# Minibinder substitutions against the flavin reductase RutF

A tryptophan, set in a helix just ahead of a Thr-Pro-Gly-Arg-Pro loop, is the landmark of this site on RutF, an Actinomycetes NADH-FMN oxidoreductase of the flavin reductase (DIM6/NTAB) family. The binder is a 65-residue minibinder. All structures and binding effects here are computed, not measured in a laboratory.

Target: MSGLPDQHSDQHSRDHADQHADPDAAAAAFQSIAAGVAVASTRWRGVDHAITVTSYTWVSREPPVLLVCVHEDARFLDAVEEAGVWGLSLLPDSARAVANWLATPGRPARGQLDRVPHQAGPVTGVPLLDGCLATFECRTTAVHPAGDHAVVLGLVVGLGQSPTGPSTKPLVRFARSYHALV

Starting binder: RRRYRDGMLGYKDFDVSEYLRNVGVPADSPEGKRLEELWAQIKADPDSSDEVYAEFHALFLKLLR

Backbone model:
């Protein structure tokens, strides 16, 4: 049994905010979180921005709200804050290469989607990837700092494509690898 | 213009070997070896020249399929 640091509460004293599990140990444990793989996207001043994410979820049904978590130093965070709108494309299990590309650090600021089939969302103009399980267009409603990431909340203002063919299965990230459901 | 600011995966978490497997390129091929070499250089020095990043991304995109 480990000690009980005050890790969950943001109390009035900042002294407890520094007590937490080892970040490398936590990152290793986070790899046990099985998650669907998606691409978050936005468009600002004529430039498409996209990033592979696993830290996303629906938050509310009425109104429909999603969130995505983005590293505080990512160019994507700056772009989505400026644009005020973003997209989320839920990747099929055939999209491992696209997921890898859009997860690559150091990508150039332009042309990120040149080889990735996509179309502009009809409500917001954000790029939405072709062939996905579902696509969403969001208007940002809040951005909350949370350690080295920010939580970006969005009201869903556009819904798109669910493939109608044989059941399309999600791309899953688990244990540092991409998987298909069996 | 910050080359190392990017999305979800940081330099510690990105794995060229995983990418090569996903696109069906042998790690011991000339392309696989070069991609690994360029990535190792970028990891060791995120302020590598524009030419290093351009070659890495051009090769990465060439193999994407």

Each design alters the template, meaning the best binder so far, and is compared with it. Substitutions are always in the binder.

## 1. His57Asn

With His57Asn in place, the binder is predicted to underperform the template. His57, in the binder's fourth helix, lies against the target's Trp101, Gly106, Arg107 and Pro108 and hydrogen-bonds to the Gly106 backbone. The asparagine variant cannot be placed reliably, which suggests that a small amide is a poor replacement for the ring.

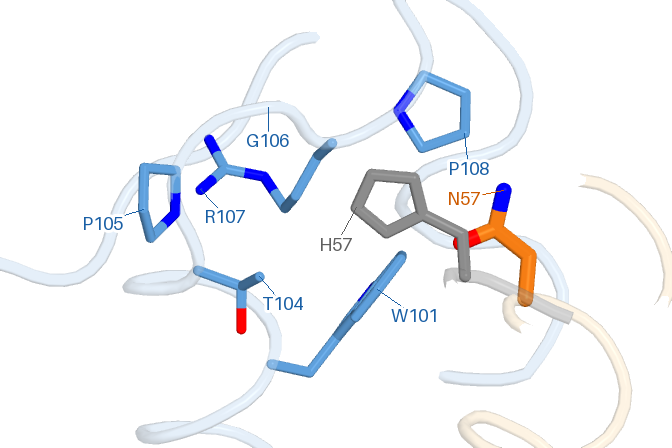
His57Asn by the target's Trp101 and Thr104 to Pro108, with the old side chain gray, the new one orange and target residues blue. These views use one predicted model apiece and draw its polar contacts as dashes; the text counts only contacts that most of the models share.

## 2. Phe60Tyr

With Phe60Tyr, modelled binding drops. Phe60, a turn further along that helix, rests on the target's Asn100 and Trp101. With tyrosine the binder's position is uncertain; perhaps the added hydroxyl lacks room or a partner.

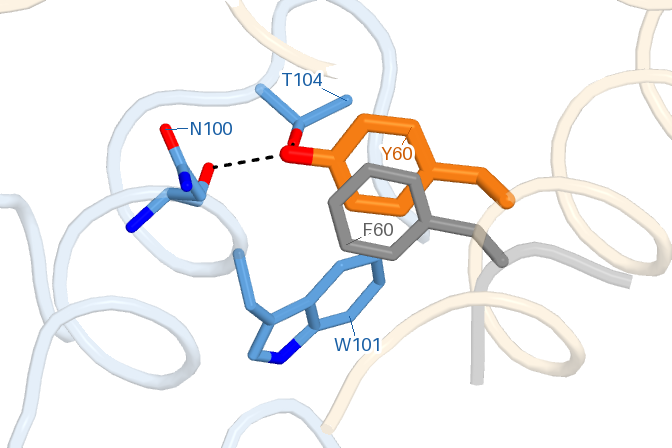
Phe60Tyr beside the target's Asn100, Trp101 and Thr104.

## 3. Leu64Trp

With Leu64Trp, predicted binding comes out stronger than the template's. Leu64, near the binder's C-terminus, touches the target's Ala97 and Trp101. Tryptophan also reaches Val98 and Arg115, and its backbone hydrogen-bonds to Arg115. The broad indole probably covers this largely nonpolar patch more fully. Elsewhere, the binder's Tyr53 and His57 gain contacts with the target's Gly106 and Pro105, respectively. This design becomes the template.

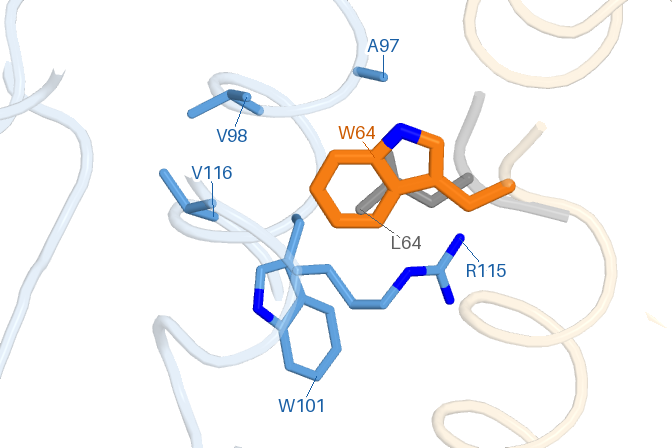
Leu64Trp among the target's Ala97, Val98, Trp101, Arg115 and Val116.

## 4. Arg1Lys/Arg5Tyr

The Arg1Lys/Arg5Tyr variant is expected to outperform the template. At the binder's N-terminus, lysine keeps Arg1's hydrogen bond to the target's Glu72 backbone but trades a salt bridge with Asp78 for contact with Asp73 and Arg75. In the first helix, Arg5 meets only the target's Asp73, whereas tyrosine spans His71, Asp73 and Ala74. The ring's wider coverage may help, but neither substitution can be credited alone. Both are carried forward.

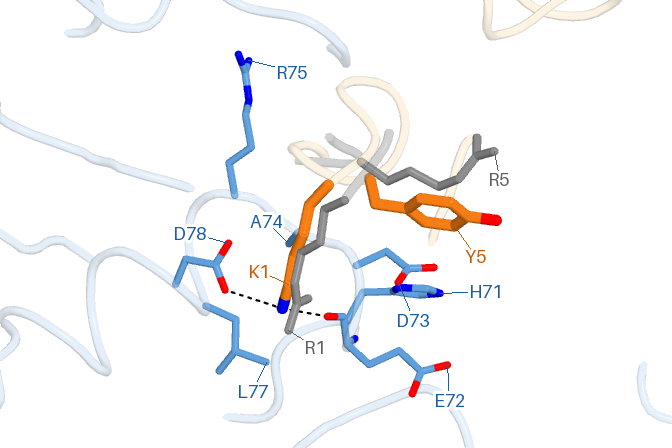
Arg1Lys/Arg5Tyr along the target's His71 to Arg75, Leu77 and Asp78.

## 5. Tyr19His

Tyr19His produces essentially unaltered binding in the prediction. Tyr19, in the binder's second helix, leans on the target's Asn100, which the smaller histidine only grazes. That contact seems to contribute little. The template keeps tyrosine.

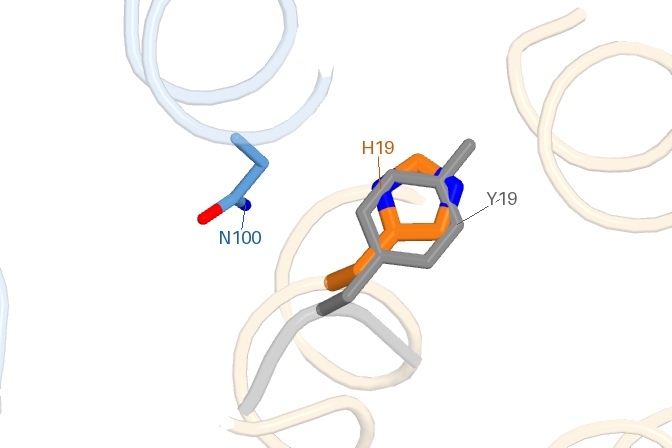
Tyr19His next to the target's Asn100.

## 6. Arg2Lys/Leu61Met

Under Arg2Lys/Leu61Met, computed binding suffers. Arg2 hardly reaches the target's Asp73, while lysine contacts it and forms a salt bridge with Asp78. In the fourth helix, methionine touches the target's Trp101 and Arg115 but lacks Leu61's backbone hydrogen bond to Arg115. The binder's Phe60 also leaves the target's Thr104. These losses may outweigh the new salt bridge, though the two substitutions cannot be separated. Neither is kept.

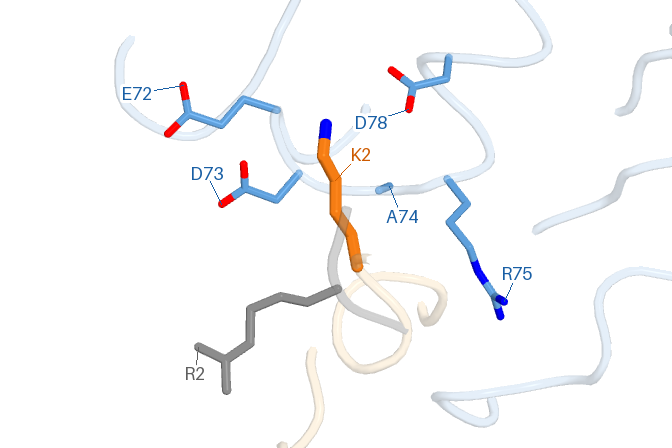
Arg2Lys near the target's Glu72 to Arg75 and Asp78.

## 7. Met8Tyr

With Met8Tyr in place, the binder is predicted to match the template. Met8, in a binder loop, touches the target's strand residue Thr52. Tyrosine adds Val53, Thr54 and Ala103, and hydrogen-bonds to Tyr178. The contacts do not explain why this brings no gain. Methionine stays.

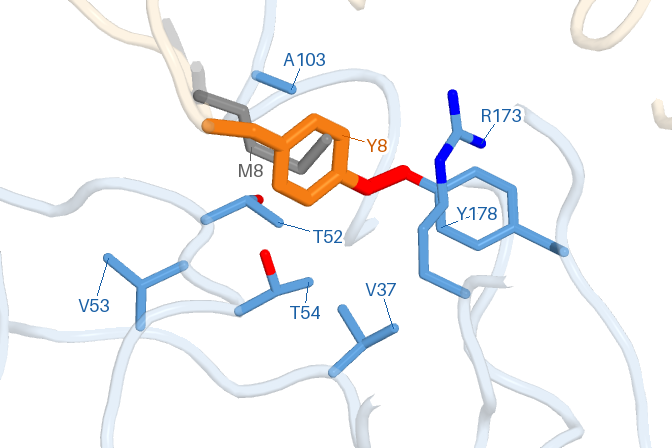
Met8Tyr amid the target's Thr52 to Thr54, Ala103 and Tyr178.

## 8. Lys1Trp

With Lys1Trp, modelled binding falls. Tryptophan retains contact with the target's Asp73 but loses Arg75 and the hydrogen bond to the Glu72 backbone. A flexible, positive side chain probably suits this acid-rich stretch better than an indole.

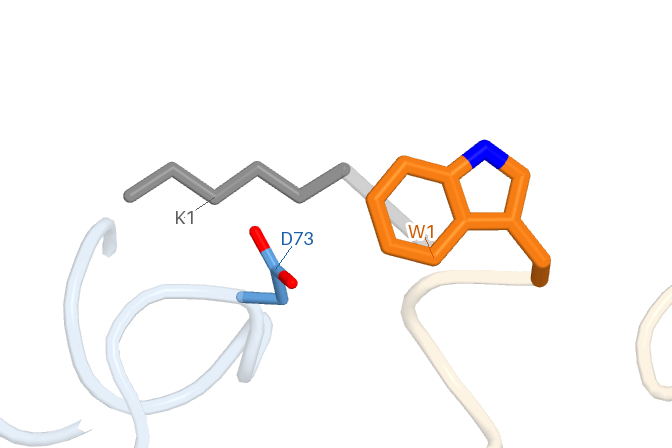
Lys1Trp by the target's Asp73, with the old binder laid onto the new pose.

## 9. Asn22Arg

With Asn22Arg, predicted binding comes out weaker than the template's. Asn22, in the second helix, sits against the target's Arg96; arginine finds no lasting partner. The binder shifts, and its Glu18 loses a salt bridge with the target's Arg173 and a hydrogen bond to the Tyr178 backbone. Repulsion from Arg96 is a plausible cause.

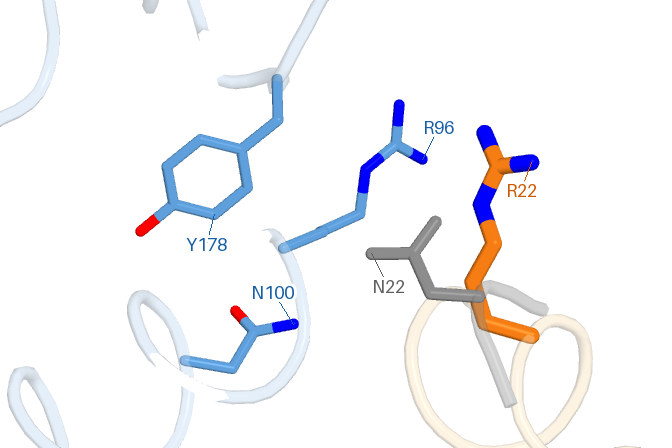
Asn22Arg near the target's Arg96, Asn100 and Tyr178.

## 10. Leu61Val

The Leu61Val variant is expected to underperform the template. Valine touches the target's Trp101 and Arg115 but, like methionine, lacks the backbone hydrogen bond to Arg115. Leucine's shape may be what positions the end of the helix for that bond.

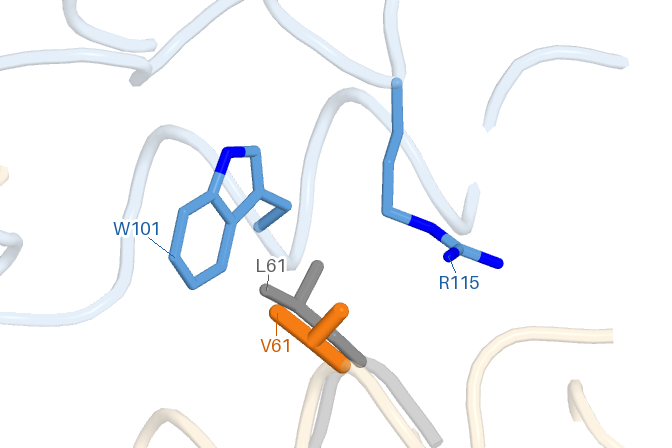
Leu61Val against the target's Trp101 and Arg115.

## 11. His57Asp

His57Asp produces far weaker binding in the prediction. In this template, His57 nestles against the target's Trp101, Gly106 and Arg107 and hydrogen-bonds to the Pro105 backbone. Aspartate yields no trustworthy placement. It removes the ring and probably sets a negative charge near a backbone carbonyl, to which it cannot donate a hydrogen bond.

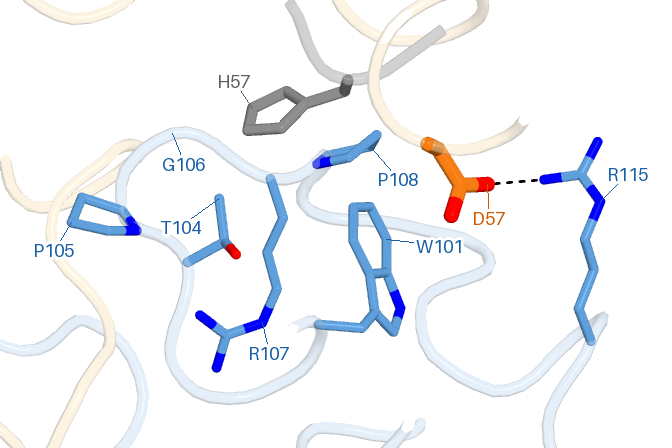
His57Asp beside the target's Trp101, Thr104 to Pro108 and Arg115.

## 12. Arg3Phe

Under Arg3Phe, computed binding suffers. Arg3, in the first helix, lies against the target's Gly106, and their backbones share a hydrogen bond. Phenylalanine loses that bond and merely brushes Asp73 to Arg75, Pro105 and Gly106. The ring apparently cannot settle as arginine does.

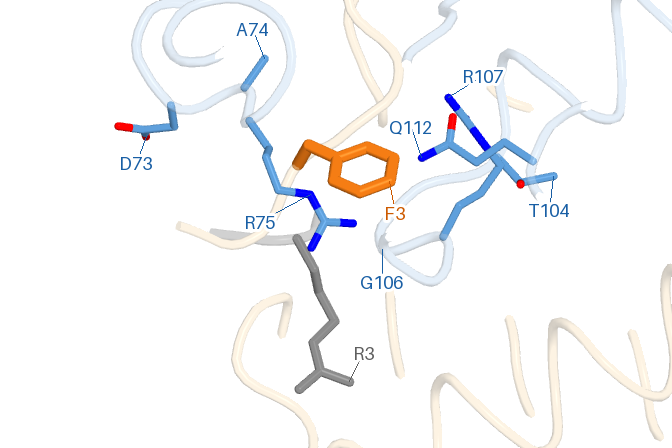
Arg3Phe between the target's Asp73 to Arg75 and Thr104, Gly106 and Arg107.

## 13. Arg3Asn

With Arg3Asn in place, the binder is predicted to underperform the template. Asparagine also loses the bond to the target's Gly106 and only skims Asp73 and Pro105. Since both a ring and a short amide fall short, arginine's long side chain may help hold its own backbone in place.

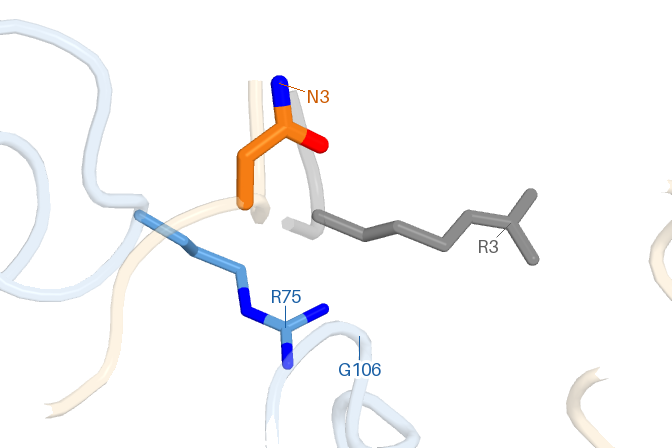
Arg3Asn near the target's Arg75 and Gly106.

## 14. Lys12Asp

With Lys12Asp, modelled binding rises. Lys12, in a binder loop, has no persistent target partner in this template, whereas aspartate forms a salt bridge with the target's Arg173. With Arg176 also nearby, the charge reversal likely turns a mismatch into an attraction. The binder's Asp6 also gains a hydrogen bond to the target's Phe76 backbone. This design becomes the template.

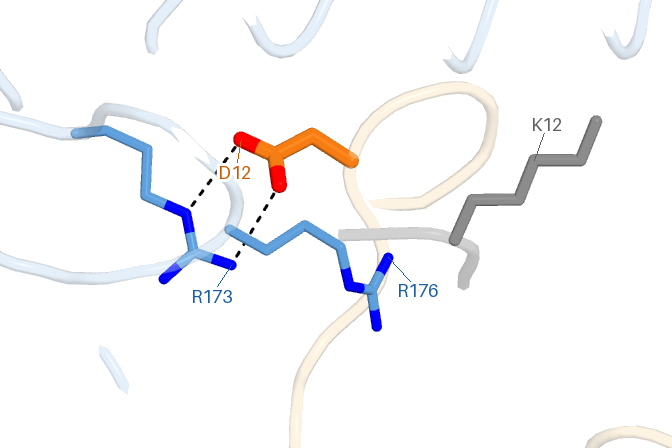
Lys12Asp by the target's Arg173 and Arg176, with the old binder laid onto the new pose.

## 15. His57Asn

With His57Asn on this template, predicted binding comes out weaker. Asparagine hydrogen-bonds to the target's Gly106 backbone in place of Pro105, but gives up histidine's snug fit against Trp101, Gly106 and Arg107. A hydrogen bond alone seems insufficient here.

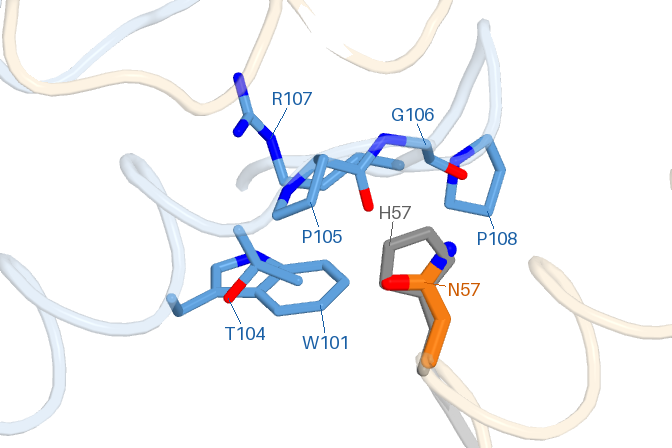
His57Asn beside the target's Trp101 and Thr104 to Pro108.

## 16. Trp39Phe

The Trp39Phe variant is expected to outperform the template. Both rings, in the binder's third helix, rest on the target's Pro105. The binder's Glu18 meanwhile exchanges its salt bridge with the target's Arg173 for a hydrogen bond to Asn100. These contacts do not clearly explain the gain, though the smaller ring may let the binder seat better. Phe39 is carried forward.

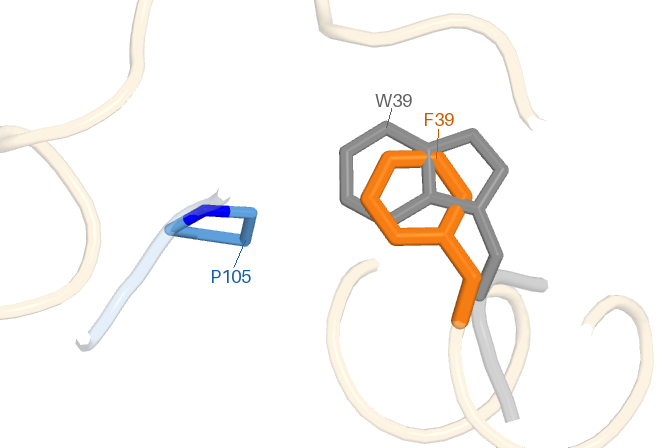
Trp39Phe against the target's Pro105.

## 17. His57Asn

Alongside Phe39, His57Asn produces weaker binding in the prediction. Asparagine again bonds to the target's Gly106 backbone without reproducing the ring's packing. The binder's Tyr4 also leaves the target's Pro105, and its Asp15 loses a salt bridge with Arg176, so the effect appears to spread.

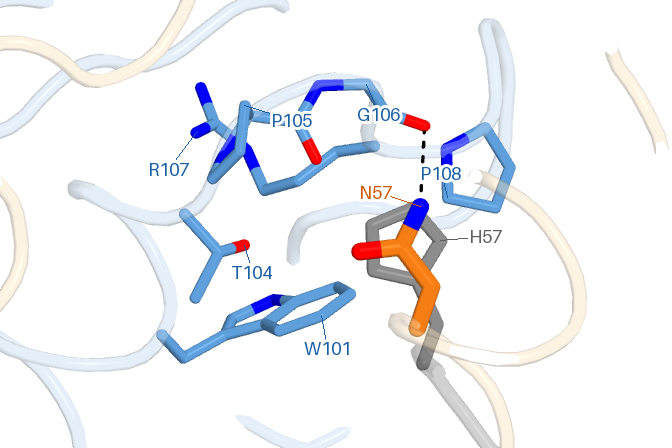
His57Asn near the target's Trp101 and Thr104 to Pro108.

## 18. His57Asn/Arg65Glu

Under His57Asn/Arg65Glu, computed binding suffers. Asparagine touches the target's Trp101 and bonds to the Gly106 backbone, but misses Arg107. The binder's terminal Arg65 has no stable target contact, and glutamate only brushes the target's Arg115, with no salt bridge. Given the results for His57Asn alone, losing histidine is the likely cause. Neither substitution is kept.

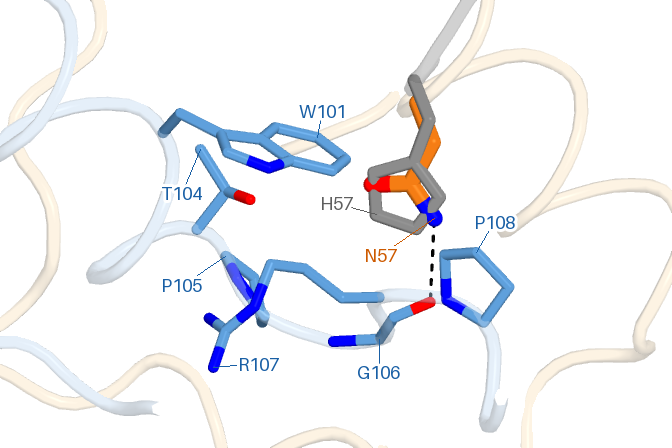
His57Asn with the target's Trp101 and Thr104 to Pro108.

## What the target wants from a binder

The best binder is design 16, which carries Arg1Lys/Arg5Tyr/Lys12Asp/Trp39Phe/Leu64Trp. It is predicted to bind far better than the starting binder, with a confidently modelled interface.

Final binder: KRRYYDGMLGYDDFDVSEYLRNVGVPADSPEGKRLEELFAQIKADPDSSDEVYAEFHALFLKLWR

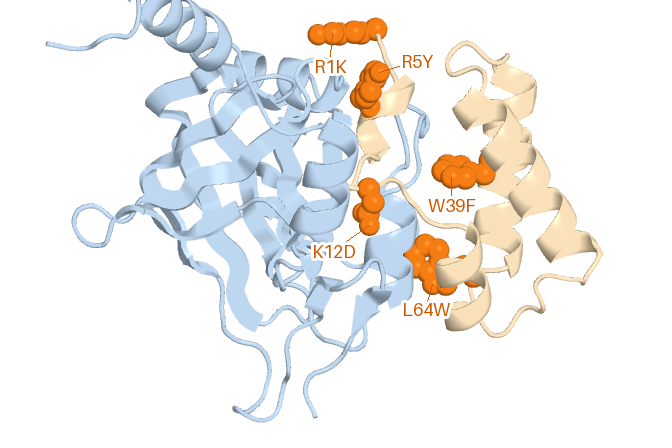
The final complex, with the target pale blue, the binder pale orange and side chains that differ from the start as orange spheres.

The predictions favor surrounding the target's Trp101 with the binder's His57, Phe60, Leu61 and Trp64. Position 57 appears to need a ring that both packs and donates a hydrogen bond, 60 an aromatic without a hydroxyl, 61 leucine's shape, and 64 a large aromatic. Against the target's Pro105, binder position 39 does better with phenylalanine than tryptophan.

Around this core, the predictions favor an acid at binder position 12, facing the target's Arg173 and Arg176, and arginine at 3, against Gly106. The binder's Lys1 and Tyr5, favored as a pair, cover the target's His71 to Asp78 stretch, where Lys1 forms a salt bridge with Asp78 in the final model. Binder positions 8 and 19 tolerate the replacements tried.

In the binder, the predictions argue against asparagine and especially aspartate at 57, tyrosine at 60, valine at 61, tryptophan at 1, phenylalanine or asparagine at 3, and arginine at 22, opposite the target's Arg96.